# Mutating a nanobody against an ArsR-type helix-turn-helix protein

Target, an HTH arsR-type domain-containing protein from the Parcubacteria group: MQKLEKAFKALANTKRLQIIRFLLKNKGMSVGEIAEEIETSLKSTSKHLLTLYHAEFLEKDRVHGLTLYNLSGNLGDVERMAVNSIQKHKG

Starting nanobody: QVQLVESGGGLVQAGGSLRLSCAASGFPIIYGILAWYRQAPGKEREWVAAIRGRNGKTKYADSVKGRFTISRDNAKNTVYLQMNSLKPEDTAVYYCYVDIDGEYWGQGTQVTVSA

Predicted starting complex, target first:
């Protein structure tokens, strides 16, 4: 139940939903690129990314000394359902 | 460590042109959102133009649209600002800026446009 609660809490934010939608179409994105897309500060964006990462929605890789973010390749059932809903959402 | 070094500033007559360069080191600019800001004496620093390193998409402040062009060369890790039809009100210190894993600023380069 703790993992499930963390997943739903991670999704209960408009900016974090926007991040997931952006990463559905874009791989290997820096914090700066994500912050520009969701129109928020680097500090707030980094906190959102860590929240999503700890809820197992995201993977991170280091490339040229930078941390780049992707959607996880191993989403659980609830996470997959949420990502599919976000992908289909208009607006 | 991230460094941004501007060059190409100077004195030019109104109607003239200048090209500013910003050499970046410590990161590949392809992963950044790169910008130019400027600050005139006694004024607040203002945004001028931005470019996405990844796909080259640009945005401009209304005051410079049609006169200034931001560009980048990922192979040289460098951002440019081509400034045409310069006006005395373009006189300012111009700063290179990047959003990547933090906010980074260059030291600035002076542009002076005489009447």
């Amino acid at each position: 139940m703790q993992k499930l609660e963390k997943a739903f809490k991670a999704l209960a934010n408009t900016k974090r939903l926007q991040i997931i939608r952006f990463l559905l179409k874009n791989k290997g994105m820096s914090v700066g690129e994500i912050a520009e897309e969701i129109e928020t500060s680097l500090k707030s964006t980094s906190k959102h990314l860590l929240t999503l990462y700890h809820a197992e929605f995201l993977e991170k890789d280091r490339v040229h000394g930078l941390t780049l973010y992707n959607l996880s390749g191993n989403l659980g059932d609830v996470e997959r359902m949420a990502v599919n809903s976000i992908q289909k959402h208009k607006g | 460590q991230v460094q941004l070094v501007e060059s190409g500033g100077g004195l030019v007559q109104a109607g003239g042109s200048l090209r500013l360069s910003c050499a970046a080191s410590g990161f590949p600019i392809i992963y950044g959102i790169l910008a130019w800001y400027r600050q005139a004496p006694g004024k607040e620093r203002e945004w001028v133009a931005a470019i996405r390193g990844r796909n080259g998409k640009t945005k401009y402040a209304d005051s410079v649209k049609g006169r200034f062009t931001i560009s980048r060369d990922n192979a040289k890790n460098t951002v440019y600002l081509q400034m045409n039809s310069l006006k005395p009100e373009d006189t300012a210190v111009y700063y290179c800026y990047v959003d990547i894993d933090g906010e980074y600023w260059g030291q600035g380069t002076q542009v002076t446009v005489s009447a």

The target site has an acidic helix carrying Gly32, Glu33 and Glu36, preceded by a loop containing Gly28, Met29 and Ser30. Strand residues Val63, Leu66 and Leu68 form a hydrophobic patch beside His64, and another helix presents Leu42. The nanobody meets this surface with its three binding loops, CDR1, CDR2 and CDR3.

All structures and outcomes here are computed, not measured. Numbering is sequential along each chain, and each step mutates the running best nanobody and is compared with it.

## Asn55 to Asp and Lys57 to Arg

Neither Asn55 nor Lys57 in CDR2 touches the target steadily. What happens when they become Asp and Arg, respectively?

Result: The pair is favored by the calculation and carried forward. Neither new residue makes a lasting contact, but binder Tyr31 now rests against target Val63. The benefit may be indirect, and it cannot be assigned to either mutation.

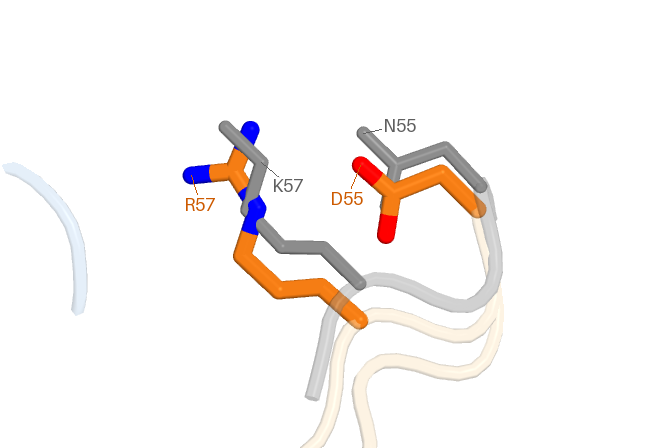
Asn55 to Asp and Lys57 to Arg, with old side chains gray and new ones orange; target residues, blue elsewhere, are too distant to draw. In every panel, a dashed line is a polar contact in that particular model; the text goes by what most predictions agree on, which may be fewer bonds.

## Ile33 to Ala

Ile33 in CDR1 lies against target Glu33 and Glu36. How does the much smaller Ala fare?

Result: The calculation strongly disfavors it and finds no reliable binding arrangement. Ile probably covers the nonpolar stems of the glutamates, which a single methyl group would struggle to reach.

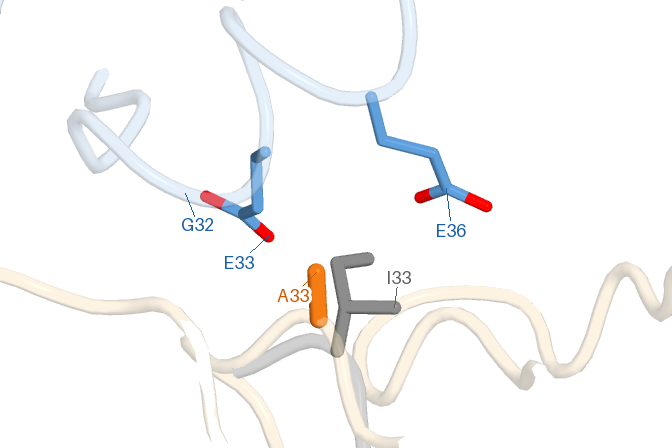
Ile33 to Ala, with target Gly32, Glu33 and Glu36.

## Gly26 to Asp and Ile33 to Leu

In CDR1, Gly26 grazes target His64, while Ile33 meets the two target glutamates. What if Gly26 becomes Asp and Ile33 becomes Leu?

Result: This combination is strongly disfavored, and the nanobody's placement becomes uncertain. Leu matches Ile in size but branches differently, so shape may matter. Losing a flexible glycine could also be responsible.

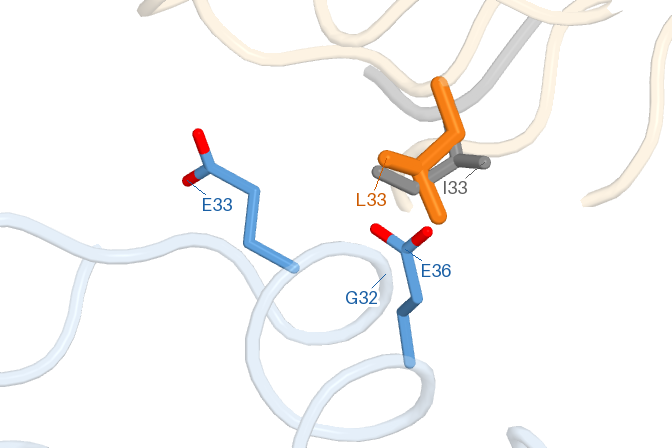
Ile33 to Leu, with target Gly32, Glu33 and Glu36.

## Pro28 to Asn and Asp101 to Tyr

Pro28 in CDR1 leans on target His64, and Asp101 in CDR3 on target Leu66. What comes of Asn at 28 together with Tyr at 101?

Result: The calculation disfavors the pair by a wide margin, leaving no dependable model of the contacts. Removing proline may loosen CDR1, or the tyrosine ring may crowd the interface.

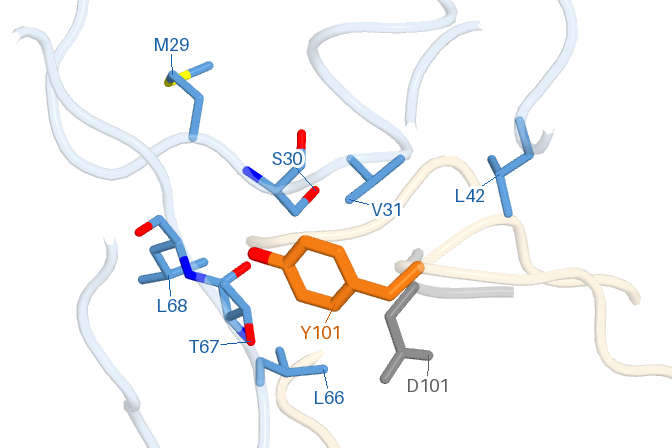
Asp101 to Tyr, overlaid on the earlier design's pose, with target residues including Val31, Leu42 and Leu66.

## Tyr31 to His

Tyr31 in CDR1 makes a backbone hydrogen bond to target Ser30 and covers target Val63, Leu66 and Leu68. How does the ring of His compare?

Result: His is heavily disfavored, and no convincing complex emerges. Its smaller, more polar ring is probably a poor partner for the hydrophobic patch.

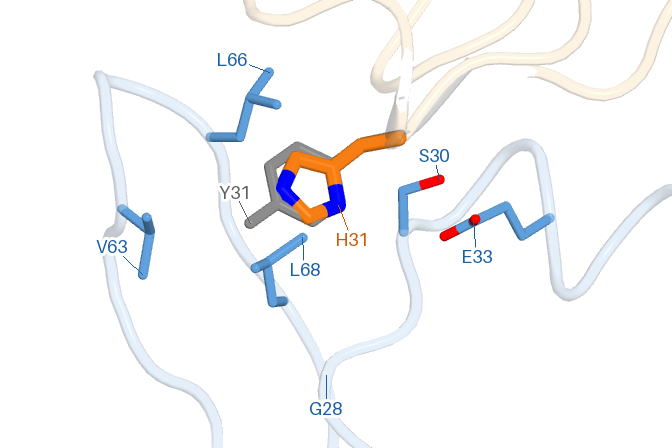
Tyr31 to His, with target residues including Ser30, Val63, Leu66 and Leu68.

## Ile30 to Phe

Ile30 in CDR1 only brushes target Glu33. What does an aromatic Phe do here?

Result: Phe is favored by the calculation and joins the running best. Its contact with target Glu33 is just as marginal, so the contacts do not explain the gain.

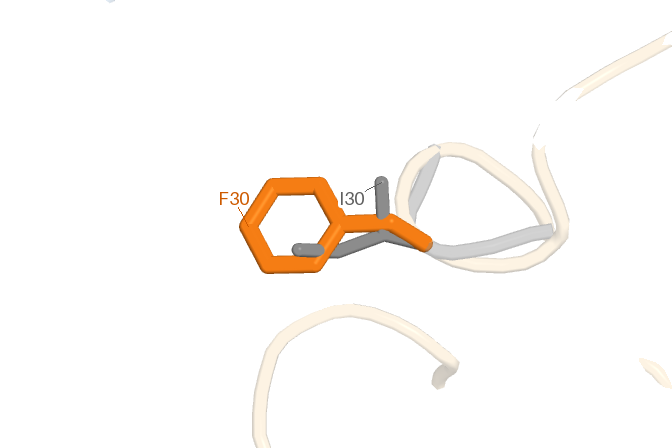
Ile30 to Phe, with no target residue near enough to draw.

## Pro28 to Asp and Gly102 to Lys

Pro28 in CDR1 sits against target His64, and Gly102 in CDR3 just reaches target Leu42. What follows when both gain a charge, as Asp28 and Lys102?

Result: The pair is strongly disfavored. Asp28 leaves target His64 and only grazes Leu66, while Lys102 gains no firmer hold on target Leu42. Binder Arg52, Asp101 and Glu103 also lose their packing against target Glu36, Leu66 and Leu42, respectively. Proline and glycine both influence backbone shape, so either mutation could have shifted the loops.

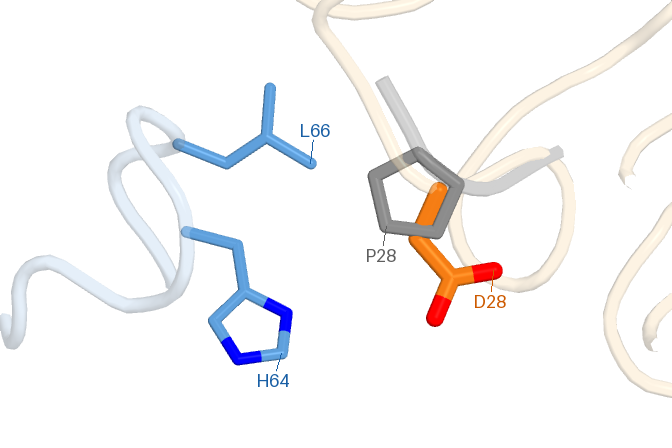
Pro28 to Asp, with target His64 and Leu66.

## Tyr31 to Trp and Ile33 to Lys

Binder Tyr31 now contacts target Ser30, Leu66 and Leu68, while Ile33 lies on target Glu33 and Glu36. How do a larger Trp31 and a positive Lys33 perform?

Result: The calculation sharply disfavors them and cannot place the nanobody with confidence. Lys complements the glutamates in charge but may pack less well than Ile, and Trp may be too bulky. The two effects cannot be separated.

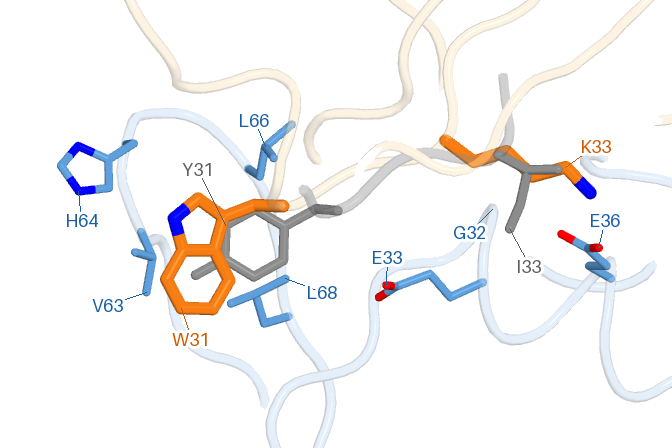
Tyr31 to Trp and Ile33 to Lys, with target residues including Glu33, Glu36, Leu66 and Leu68.

## Ile33 to Tyr and Ile100 to Tyr

Ile100 in CDR3 shares a backbone-to-backbone hydrogen bond with target Gly32 and touches target Leu66, while binder Ile33 meets the helix glutamates. What if both become Tyr?

Result: The double mutation is strongly disfavored and yields no trustworthy complex. One or both rings may be too large for a spot where the chains approach closely.

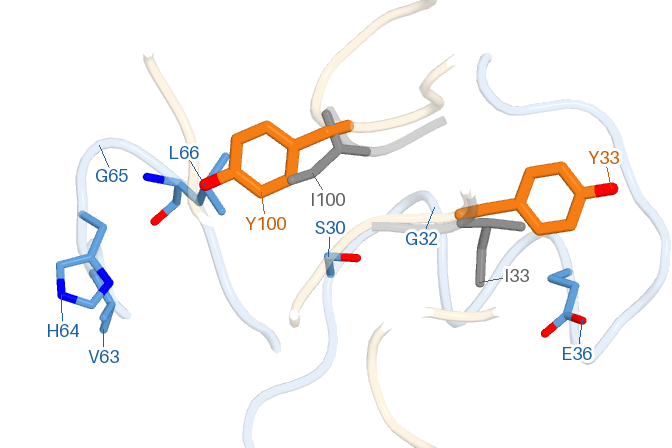
Ile33 to Tyr and Ile100 to Tyr, overlaid on the earlier design's pose, with target residues including Gly32, Glu36 and Leu66.

## Lys59 to Ser

Lys59 in CDR2 forms a salt bridge with target Glu36 in the starting design, but by now makes only glancing contact. What is the effect of Ser?

Result: Ser is disfavored by a large margin, and it has no steady target contact. So small a contact change hardly explains the drop, though the lysine's charge may attract the acidic helix from a distance.

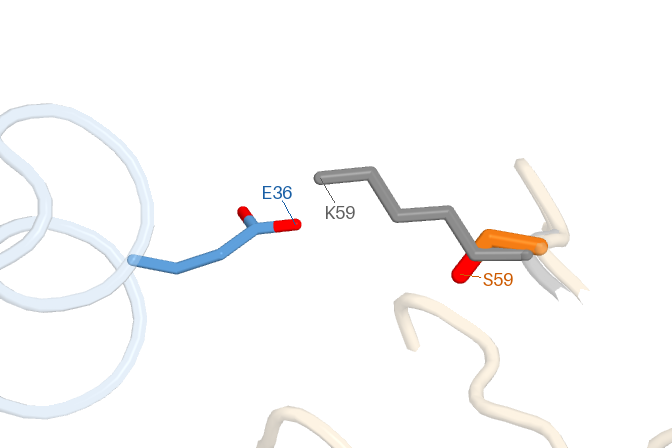
Lys59 to Ser, with target Glu36.

## Ile100 to Glu

Binder Ile100 bonds to the backbone of target Gly32 and rests on target Leu66. How is Glu received there?

Result: The calculation strongly disfavors it, and the binding geometry is left unresolved. A likely reason is that Glu brings negative charge to a hydrophobic contact near an already acidic helix.

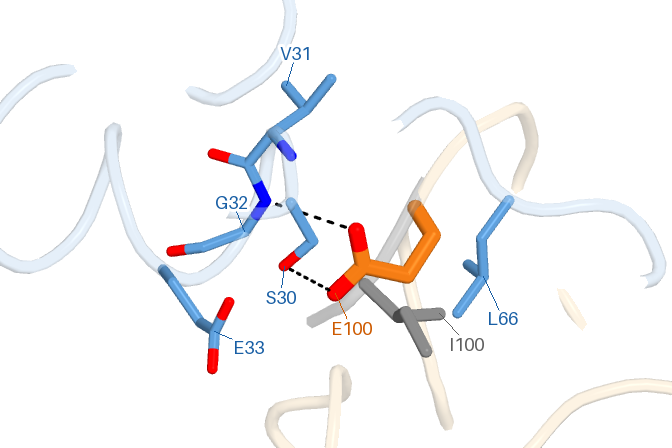
Ile100 to Glu, with target residues including Gly32, Glu33 and Leu66.

## Glu103 to Tyr

Glu103 in CDR3 lies against target Leu42. What happens when an uncharged Tyr takes its place?

Result: Tyr is disfavored by the calculation, although it keeps the contact with target Leu42 and adds a hydrogen bond to that residue's backbone. The contacts do not account for this, and an extra bond evidently need not improve predicted binding.

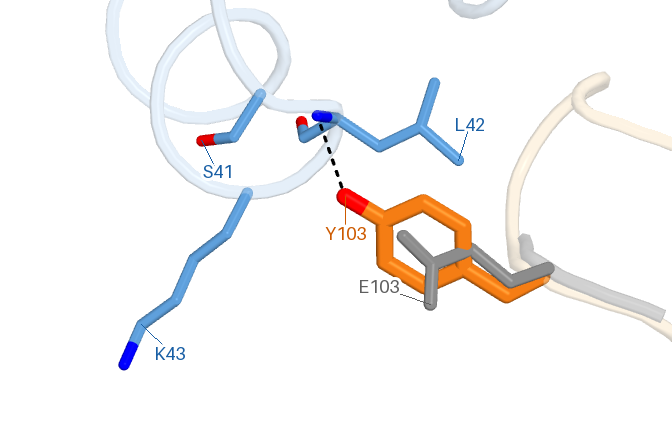
Glu103 to Tyr, with target Ser41, Leu42 and Lys43.

## Ile33 to Val

Binder Ile33 spans target Glu33 and Glu36. How does Val, similarly branched but one carbon smaller, compare?

Result: The calculation disfavors this step. Val still touches target Glu36 but no longer Glu33, and binder Asp101 loses contact with target Leu66. Together with the larger penalty for Ala, this suggests that the full reach of Ile matters.

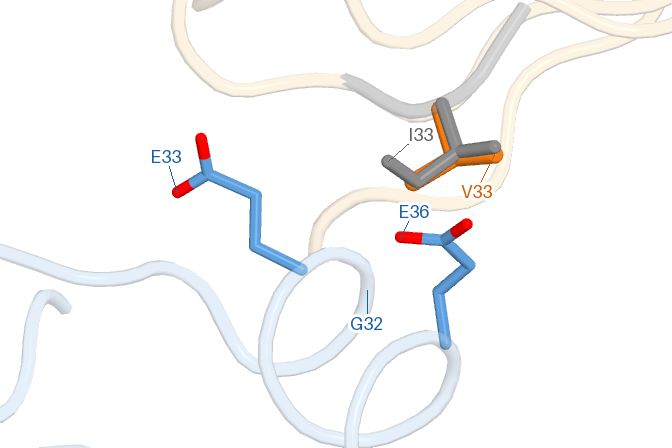
Ile33 to Val, with target Gly32, Glu33 and Glu36.

## Asp99 to Leu

Asp99 in CDR3 sits against target Leu42. What comes of exchanging it for Leu?

Result: The mutation is favored and enters the running best. Leu99 contacts target Gly32 as well as Leu42, and a nonpolar side chain probably suits this surface better than a carboxylate. Elsewhere, binder Glu103 leaves target Leu42, and binder Arg52 loses its packing against target Glu36 while keeping their salt bridge.

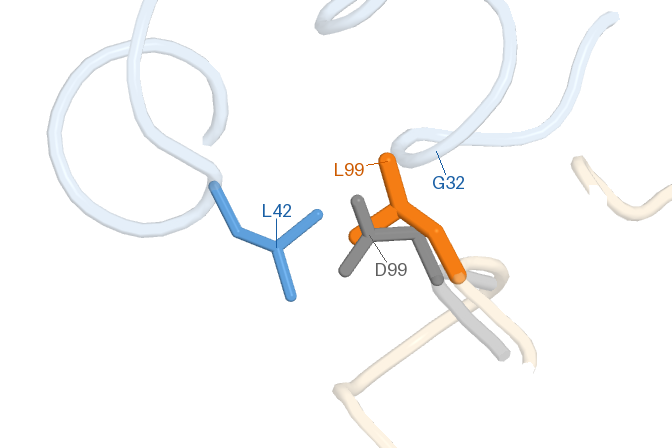
Asp99 to Leu, with target Gly32 and Leu42.

## Pro28 to Leu and Phe30 to Leu

In CDR1, Pro28 rests on target His64 and Phe30 skims target Glu33. What if both become Leu?

Result: The calculation disfavors the pair, though each leucine keeps its predecessor's contact. The contacts therefore offer no explanation, and a change in the loop's preferred shape is only a possibility.

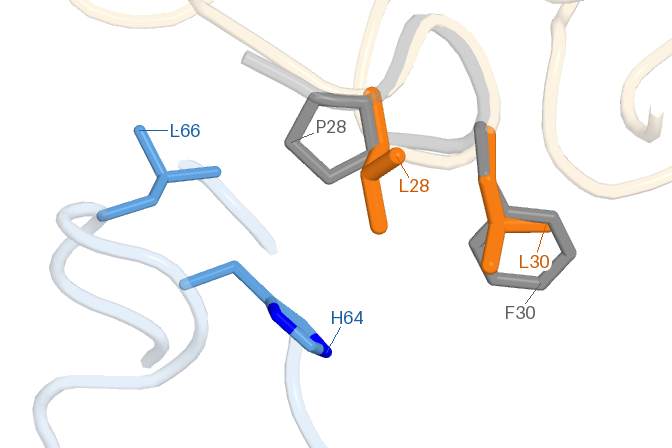
Pro28 to Leu and Phe30 to Leu, with target His64 and Leu66.

## Tyr31 to Leu

Binder Tyr31 has a backbone hydrogen bond to target Ser30 and lies across target Leu66 and Leu68. How does an aliphatic Leu do?

Result: Leu is disfavored by the calculation, despite retaining all three contacts. Its penalty is milder than the earlier one for His, suggesting that hydrophobic character matters here and that the broad Tyr ring covers the patch best.

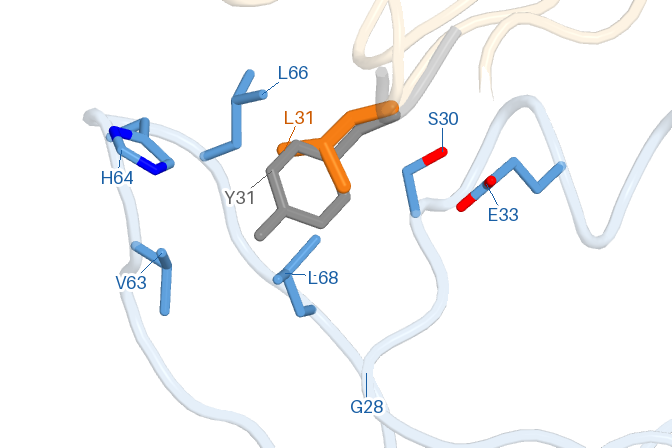
Tyr31 to Leu, with target residues including Ser30, Leu66 and Leu68.

## Pro28 to Trp and Arg52 to Ile

Binder Pro28 touches target His64, and Arg52 in CDR2 forms a salt bridge with target Glu36. What do Trp28 and Ile52 bring?

Result: Together they are strongly disfavored. Trp28 still meets target His64, but Ile52 has no lasting partner on the target. The lost salt bridge is a plausible cause, although Trp may contribute.

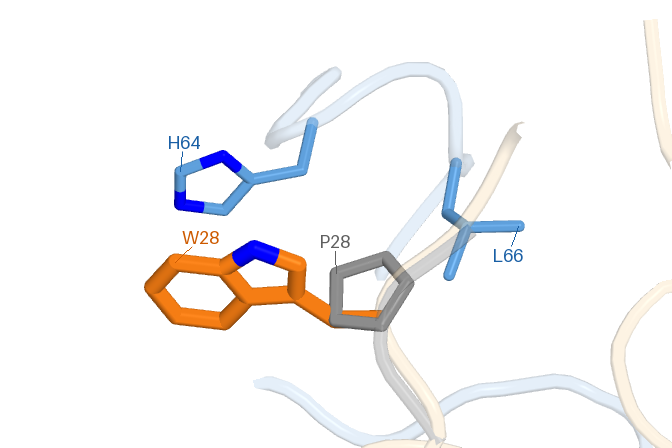
Pro28 to Trp, with target His64 and Leu66.

## Arg54 to Asn

Arg54 in CDR2 hydrogen-bonds to the backbone of target Gly28, lies along Met29 and forms a salt bridge with Glu33. What happens with the shorter, neutral Asn?

Result: The calculation heavily disfavors Asn, which makes only a hydrogen bond to target Glu33. Arg appears to supply both the length to reach the target loop and the charge to pair with the helix.

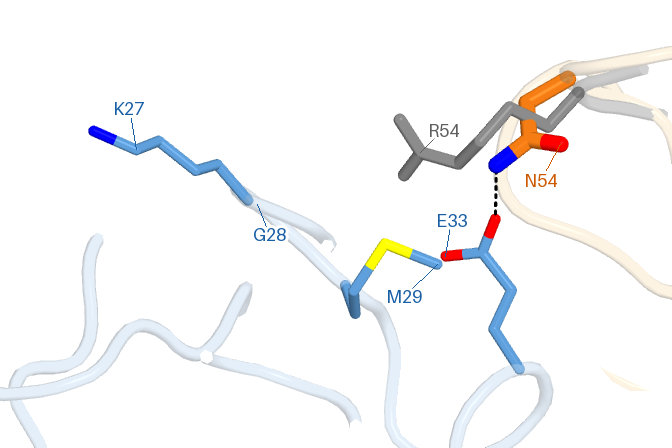
Arg54 to Asn, with target Lys27, Gly28, Met29 and Glu33.

## Ile100 to Tyr

Binder Ile100 still hydrogen-bonds to target Gly32 and presses on target Leu66. How does Tyr fare as a single mutation?

Result: It is strongly disfavored, even though both interactions survive. The contacts leave this unexplained, but with Glu also disfavored, the position may need a compact, nonpolar side chain.

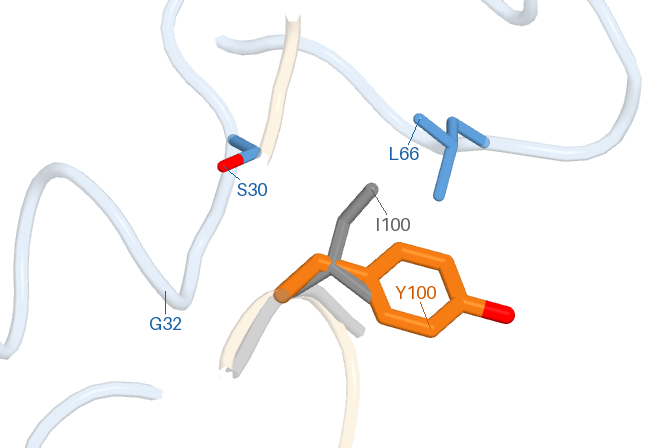
Ile100 to Tyr, with target Ser30, Gly32 and Leu66.

## The final design

The overall best carries Asn55 to Asp, Lys57 to Arg, Ile30 to Phe and Asp99 to Leu. The calculation strongly favors it over the start and predicts its interface with confidence.

Final nanobody: QVQLVESGGGLVQAGGSLRLSCAASGFPIFYGILAWYRQAPGKEREWVAAIRGRDGRTKYADSVKGRFTISRDNAKNTVYLQMNSLKPEDTAVYYCYVLIDGEYWGQGTQVTVSA

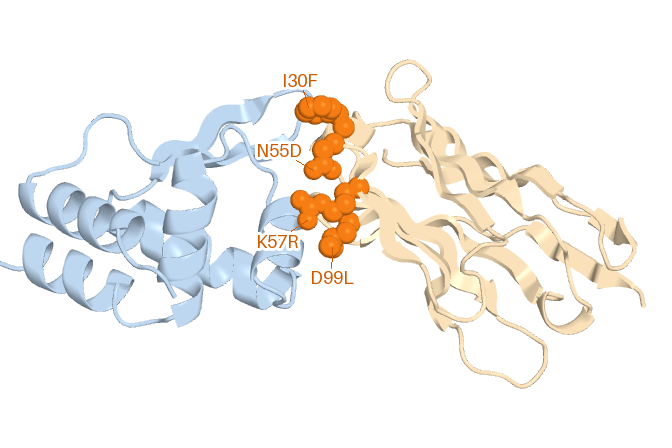
The final complex, with the target pale blue, the binder pale orange and the mutated side chains as orange spheres.

## What does this target want from a binder?

The predictions favor long, positive side chains facing the acidic helix. Binder Arg54 pairs with target Glu33 and binder Arg52 with target Glu36, while binder Lys59 matters despite little direct contact.

They also favor closely fitted hydrophobic packing: binder Tyr31 on target Leu66 and Leu68, Ile33 across the target glutamates, Leu99 on target Gly32 and Leu42, and Ile100 on target Leu66. Backbone hydrogen bonds from binder positions 31 and 100 anchor this arrangement. Binder Phe30 and the Asp55 and Arg57 pair are favored without a clear contact-based reason.

The predictions argue against shortening binder Ile33, replacing Tyr31 with His or Leu, placing an acid or a large ring at position 100, and removing the positive charges of CDR2. Keeping binder Pro28 against target His64 also looks prudent, although it is only ever replaced alongside a second mutation.